Student: What is the target, and where does the binder sit?

Tutor: It is Immunity protein 10 from Pseudomonas. The binder, a nanobody, covers hydrophobic strands and neighbouring acidic loops. All structures and outcomes here are computed, not measured.

Student: The target sequence is: MDNKFTAICFNSSREEDALIVGFADSHDEPSEFIILQRSDEIDDQDEDLGQDTYYVEVGSPGVAGYGGLKKVEIFVDKVVFSFVEAYGWVQSLNSVQVNISSSVVESEEIFLALNDVFMGEVTLLRY

The starting nanobody, numbered sequentially rather than by an antibody scheme, is: QVQLVESGGGLVRPGGSLRLSCAASGSTVSLSLMGWYRQAPGKQRELVARITISGQPSYADSVKGRFTISRDNAKNAVYLQMNSLKPEDTAVYYCNAVTFGPDPRFYWGQGTQVTVSS

Structure prediction before any mutation:
């Protein structure tokens, strides 16, 4: 399954020891979104559970989990999230394309935010 | 500043039901997304259900058909009706809310324990 939506929101914030990055199709009434998180504080339990990595939530089809991205490609007017085939929580989702205007956020800002979330664990390409 | 307060957790036998509630306090800020996560001992935190401000729900496969999420926008509250509970539903359940807009925030409750055992 390949999902696609137009985002009018890009959010990047650090709250209570977590970095959070989000794309959404509406400020007040989002129906499509993708949210990525990474915790700053990792303990032995987190590492043992595979929670020492990034977390992804995709609004359509409504799935979430740790890891699972193969690569992320950042263009001037879109971001394409490609998933590892048949990865646990990912199920049948192959990709999410987020169309987003440079008037909402510059591609460099997206790159810096995602780089901080992924910490080198995901192939992150900027065109 | 928004605080999320969960309630409704407890001990229940397999096949039983519980209703979780979560209300925002400390602000009248409109919450774009609300939802429930859970974390069982020795397991990863997982999304259980999410609901948009328009009332469109989504569910983890493991709870579809058994759990129902709903929200009351006037109260900035979200609810989780949990039916046909199983031992594997035992976890701490966390309320979550998201705002986008010009001051984006993630809010987490402190959690409420749900225990399903015979």
């Amino acid at each position: 399954m390949d999902n696609k939506f137009t985002a009018i929101c890009f959010n990047s914030s650090r709250e209570e020891d977590a970095l959070i990055v989000g794309f959404a199709d509406s400020h007040d009434e989002p129906s499509e979104f993708i949210i990525l998180q990474r915790s700053d504080e990792i303990d032995d339990q987190d590492e043992d559970l595979g929670q020492d990595t990034y977390y992804v939530e995709v609004g359509s089809p409504g799935v979430a989990g740790y890891g699972g991205l193969k690569k992320v490609e950042i263009f001037v007017d879109k971001v394409v999230f490609s998933f590892v085939e048949a990865y646990g929580w990912v199920q049948s989702l192959n990709s999410v394309q987020v169309n987003i205007s440079s008037s909402v956020v510059e591609s460099e800002e997206i790159f810096l935010a995602l780089n901080d979330v992924f910490m080198g664990e995901v192939t992150l390409l900027r065109y | 500043q928004v605080q999320l307060v969960e309630s409704g957790g407890g001990l229940v036998r397999p096949g039983g039901s519980l209703r979780l509630s979560c209300a925002a306090s400390g602000s009248t800020v409109s919450l774009s997304l609300m939802g429930w996560y859970r974390q069982a001992p020795g397991k990863q935190r997982e999304l259980v259900a999410r609901i948009t401000i328009s009332g469109q729900p989504s569910y983890a496969d493991s709870v579809k058909g058994r759990f129902t999420i709903s929200r009351d926008n006037a109260k900035n509250a979200v609810y989780l009706q949990m039916n046909s509970l199983k031992p594997e539903d035992t976890a701490v359940y966390y309320c979550n809310a998201v705002t986008f807009g010009p001051d984006p925030r993630f809010y987490w409750g402190q959690g409420t324990q749900v225990t399903v055992s015979s």

Which binds more tightly, this or a candidate with Thr52 to Leu and Phe106 to Tyr?

Tutor: The candidate, by prediction, so it becomes the incumbent, our best so far. In CDR2, Thr52 grazes target Pro30, whereas leucine rests against Ser31. In CDR3, tyrosine keeps phenylalanine's contacts with target Ile20, Ile35 and Gln37, and its hydroxyl adds a hydrogen bond to Glu57. Either mutation could be responsible.

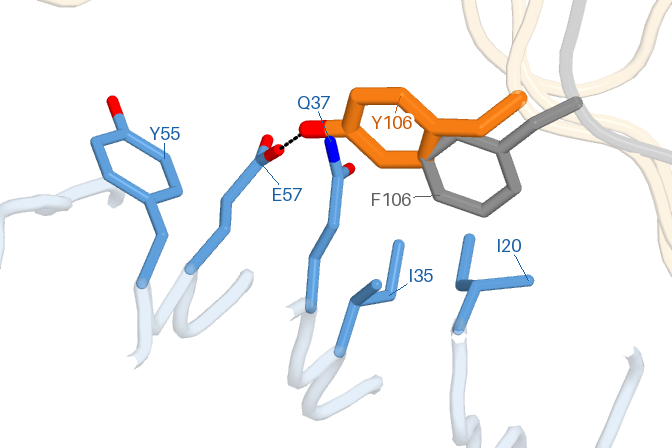
Phe106 to Tyr beside target Ile20, Ile35, Gln37 and Glu57, with the old side chain gray, the new orange and target residues blue. Only one of the repeated predictions is pictured each time, with dashes for its possible hydrogen bonds; a bond that most other predictions lack is treated as absent in the text.

Student: What do Leu52 to Val and Val98 to Trp do to binding?

Tutor: Predicted binding becomes far weaker, with no reliable placement of the binder. Leu52 touches target Ser31, and Val98, in CDR3, touches Ile35. Tryptophan may be too bulky there, though the shorter valine could also contribute.

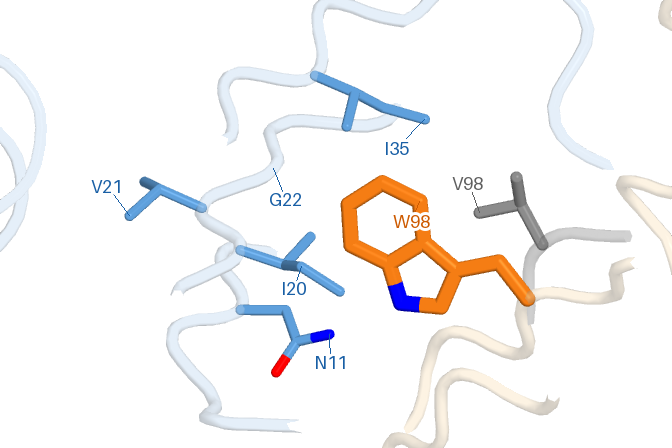
Val98 to Trp near target Ile20, Gly22 and Ile35.

Student: Is Tyr106 to His bad news?

Tutor: Yes, predicted binding suffers badly, and no trustworthy complex emerges. Histidine's smaller, more polar ring probably suits target Ile20 and Ile35 poorly, and may not reach Glu57.

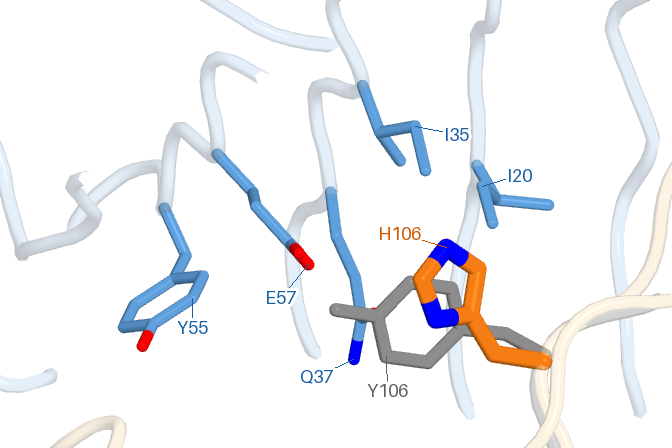
Tyr106 to His, overlaid on the incumbent's pose, near target Ile20, Ile35 and Glu57.

Student: How would you sum up Ser30 to Ile, Gln56 to Arg and Pro104 to Leu?

Tutor: A large predicted improvement, and all are carried forward. CDR3's Leu104 keeps proline's contact with target Asn11 and hydrogen bond to the Ser13 backbone, while adding hydrophobic contact with Ile20 and Val21. CDR2's Arg56 hydrogen-bonds to the target's Ser31 backbone, where glutamine holds nothing. Neither residue at CDR1 position 30 makes lasting contact. The credit can't be divided.

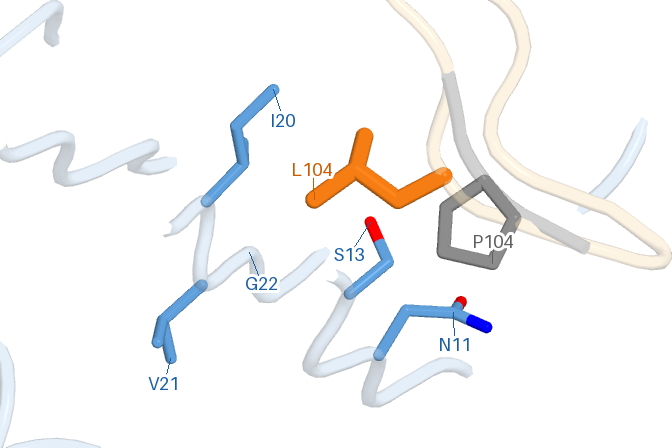
Pro104 to Leu among target Asn11, Ser13, Ile20 and Val21.

Student: Does Asp103 to Ala enhance binding?

Tutor: Yes, it is predicted to, making this the incumbent. The CDR3 aspartate only brushes target Asn11, and alanine has no stable partner, while binder Ile30 now meets target Asp28. Shedding a negative charge near an acidic surface may be what helps.

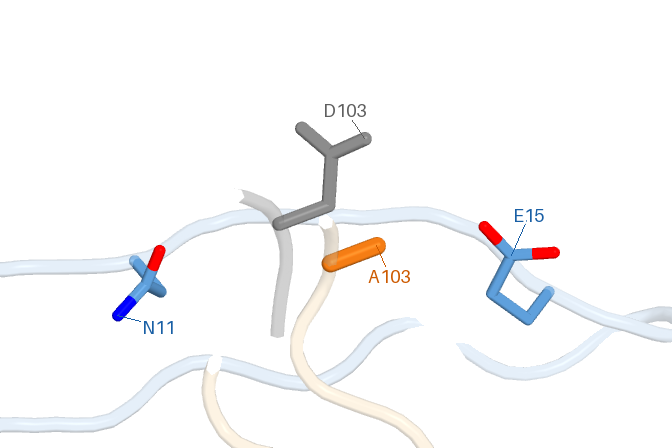
Asp103 to Ala near target Asn11 and Glu15.

Student: Which is tighter, the incumbent or a candidate with Leu52 to Ala, Arg105 to Lys and Tyr106 to Val?

Tutor: The incumbent, computationally. Alanine gives up target Ser31, lysine touches Glu15 without arginine's salt bridge, and valine trades Ile35 and the Glu57 hydrogen bond for Ile20. Small gains elsewhere apparently don't compensate.

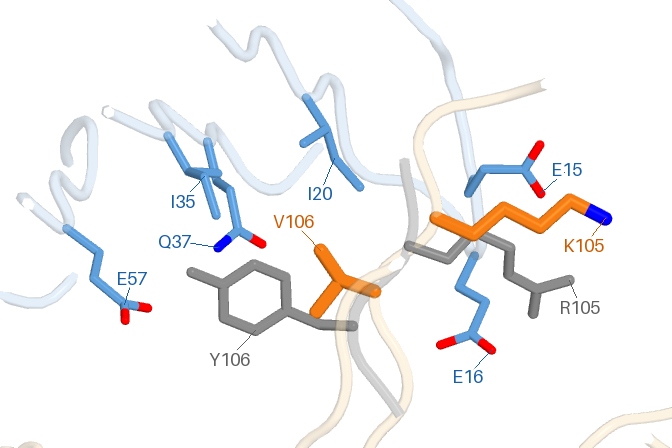
Tyr106 to Val and Arg105 to Lys near target Glu15, Ile20, Ile35 and Glu57.

Student: What follows from Ile53 to Val, Arg56 to Gly and Ser58 to Ala, all in CDR2?

Tutor: Predicted binding weakens. Valine preserves contact with target Glu29, and position 58 still skims Pro61 and Gly62. Glycine is the likeliest cause, since it forfeits both the Ser31 hydrogen bond and a salt bridge that the incumbent's Arg56 makes with target Glu32.

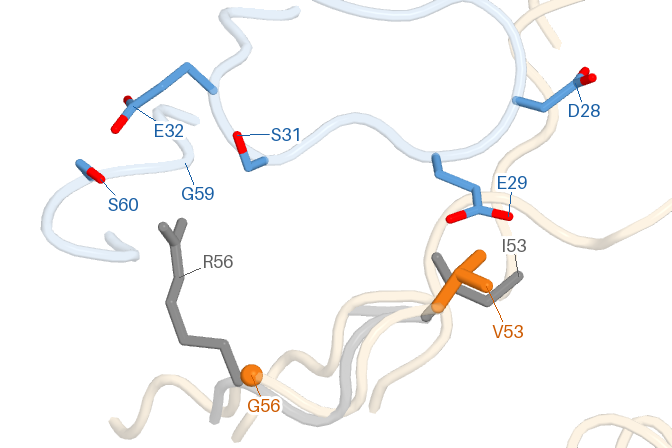
Arg56 to Gly and Ile53 to Val near target Glu29, Ser31 and Glu32.

Student: Do Arg56 to Asn, Leu104 to Asp and Tyr106 to Trp spell trouble?

Tutor: Yes, modelled binding falls sharply and the binder shifts. Asparagine loses target Ser31 and Glu32. Aspartate hydrogen-bonds to Asn11 but abandons Ile20, Val21 and Ile35, a greasy patch that probably disfavors charge. Tryptophan lies against Ile20 and Ile35 without bonding to Glu57. Framework hydrogen bonds to target Leu49 and Gln51 also go.

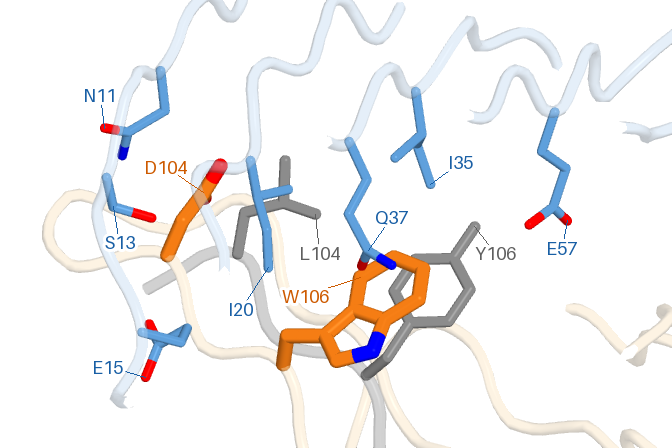
Leu104 to Asp and Tyr106 to Trp near target Asn11, Ile20, Ile35 and Glu57.

Student: What is the effect of Ile30 to His?

Tutor: Negligible, by prediction, so the incumbent stays. Histidine drops isoleucine's contact with target Asp28, which suggests that contact is worth little.

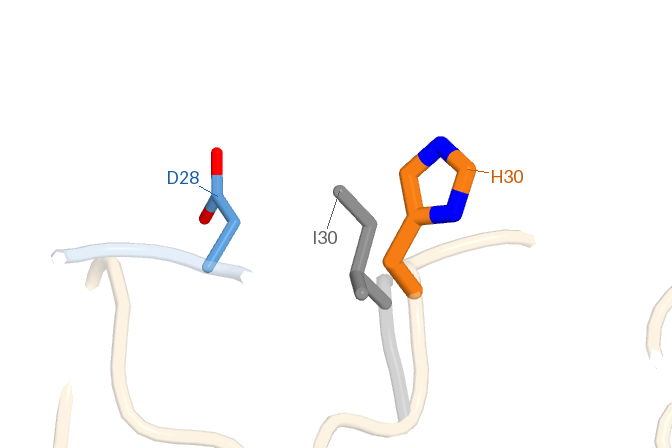
Ile30 to His beside target Asp28.

Student: Is binding enhanced by Leu52 to Pro, Val98 to Met and Gly101 to Asn?

Tutor: No, it is predicted to diminish. Methionine reaches target Phe33 and Ile35, and asparagine touches His27 and hydrogen-bonds to Asp28, both engaging more than the residues they replace. But proline leaves target Ser31, and binder Arg56 loses its bonds to Ser31 and Glu32. Disturbing CDR2 may outweigh the CDR3 gains.

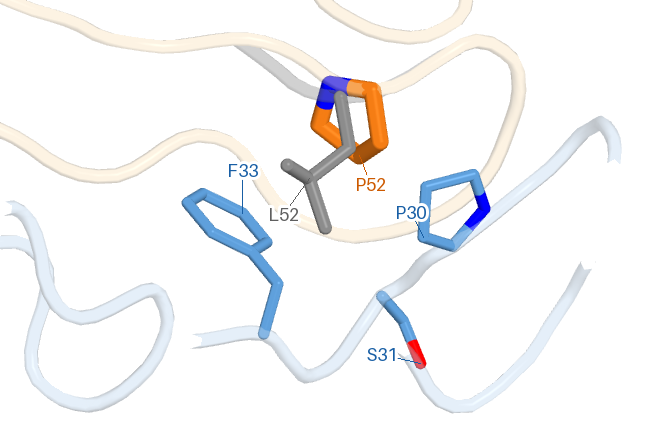
Leu52 to Pro near target Pro30, Ser31 and Phe33.

Student: How does a candidate with Gly101 to Lys and Tyr106 to Phe compare with the incumbent?

Tutor: The incumbent is predicted to bind far better, and the candidate finds no dependable orientation. Phenylalanine cannot hydrogen-bond to target Glu57, yet the starting design docks with it. That casts suspicion on lysine, which may not fit where glycine skirts target His27 and Asp28.

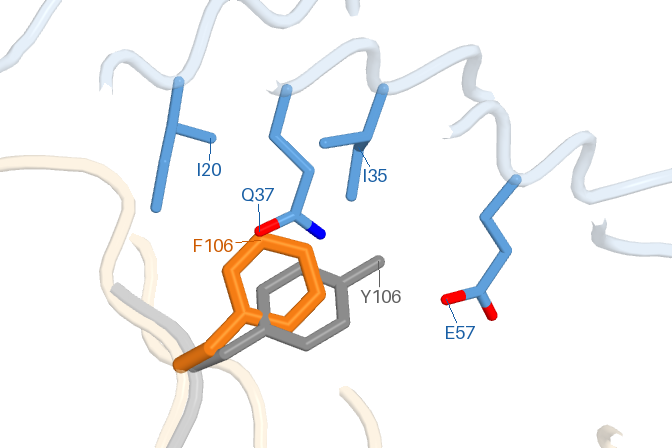
Tyr106 to Phe, overlaid on the incumbent's pose, near target Ile35 and Glu57.

Student: What consequence does Arg56 to Lys have?

Tutor: Predicted binding becomes much weaker. Despite keeping the charge, lysine holds neither target Ser31 nor Glu32, so arginine's longer reach and forked guanidinium probably matter. The contacts don't explain why the drop exceeds that of the glycine candidate.

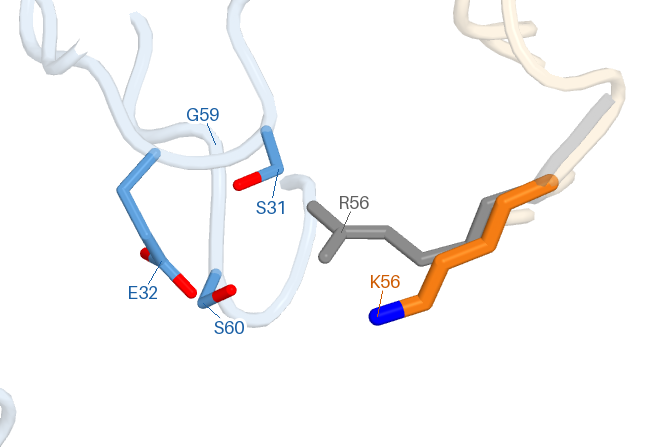
Arg56 to Lys near target Ser31 and Glu32.

Student: Are Leu33 to Glu and Arg50 to Lys bad for binding?

Tutor: Yes, very, in the prediction, with no credible docking. CDR1's Leu33 leans on target Phe33, an awkward neighbour for a charge, and CDR2's Arg50 forms a salt bridge with target Glu57 that lysine may not reproduce. Either could be at fault.

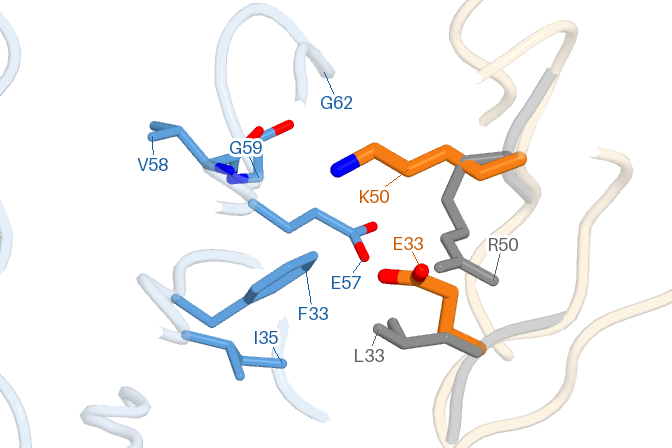
Arg50 to Lys and Leu33 to Glu, overlaid on the incumbent's pose, near target Phe33 and Glu57.

Student: Your short verdict on Arg105 to Tyr with Tyr106 to Phe?

Tutor: Steep predicted decline, leaving the binder's position uncertain. The pair removes the charge that meets target Glu15 and the hydroxyl that meets Glu57, plausibly loosening CDR3 at both points.

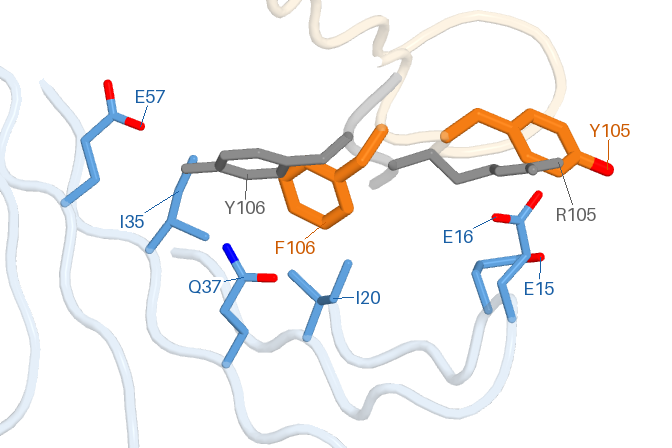
Tyr106 to Phe and Arg105 to Tyr, overlaid on the incumbent's pose, near target Glu15 and Glu57.

Student: Do Ser32 to Tyr, Leu104 to Ile and Tyr106 to Gly enhance binding?

Tutor: No, predicted binding is greatly diminished, and no convincing complex forms. Glycine removes the ring against target Ile35, isoleucine reshapes the contact with Ile20 and Val21, and tyrosine may crowd the spot where CDR1's Ser32 hydrogen-bonds to the target's Asp28 backbone. Their shares can't be separated.

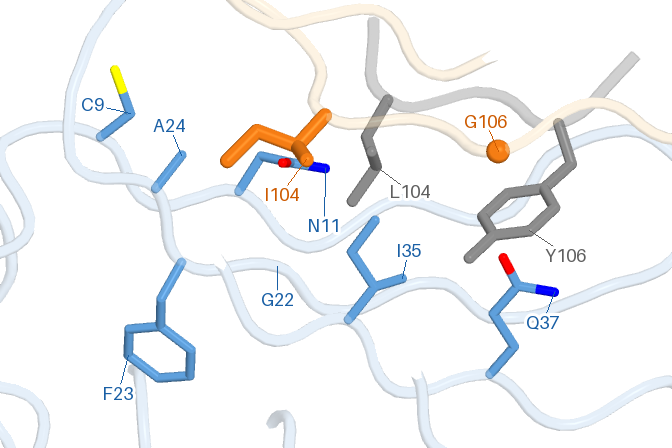
Leu104 to Ile and Tyr106 to Gly near target Asn11, Ile35 and Gln37.

Student: Which design is best overall?

Tutor: The one carrying Ile30, Leu52, Arg56, Ala103, Leu104 and Tyr106. It is predicted to bind far better than the start, with a confidently modelled interface: QVQLVESGGGLVRPGGSLRLSCAASGSTVILSLMGWYRQAPGKQRELVARILISGRPSYADSVKGRFTISRDNAKNAVYLQMNSLKPEDTAVYYCNAVTFGPALRYYWGQGTQVTVSS

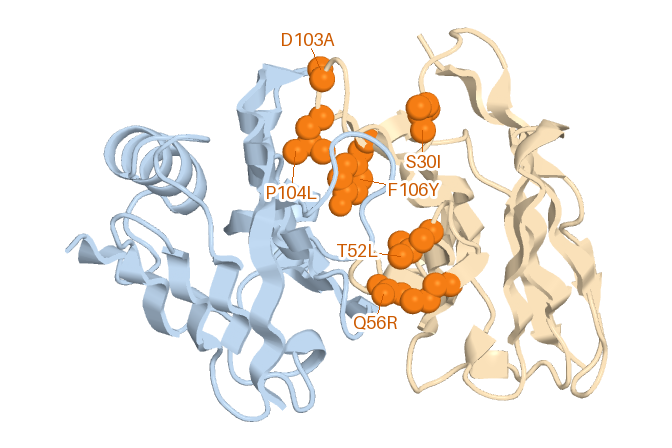
The final complex, target pale blue and binder pale orange, with side chains that differ from the start as orange spheres.

Student: So what does this target want?

Tutor: The predictions favor hydrophobic side chains on its strands: binder Leu104 against target Ile20, Val21 and Ile35, and Phe100 and Leu33 against Phe33. Tyr106 combines a ring for target Ile35 with a hydroxyl for Glu57, and Leu52 suits Ser31. They also favor arginines at binder positions 50, 56 and 105, facing target Glu57, Glu32 and Glu15, though only Arg56 is tested alone. The unmutated framework contributes Tyr37, Gln44, Arg45 and Leu47, and position 30 looks tolerant.

They disfavor lysine at binder position 56, histidine at 106 and aspartate at 103. Less certainly, since these come with other mutations, they argue against acids at 33 or 104 and bulk at 32, 98 or 101.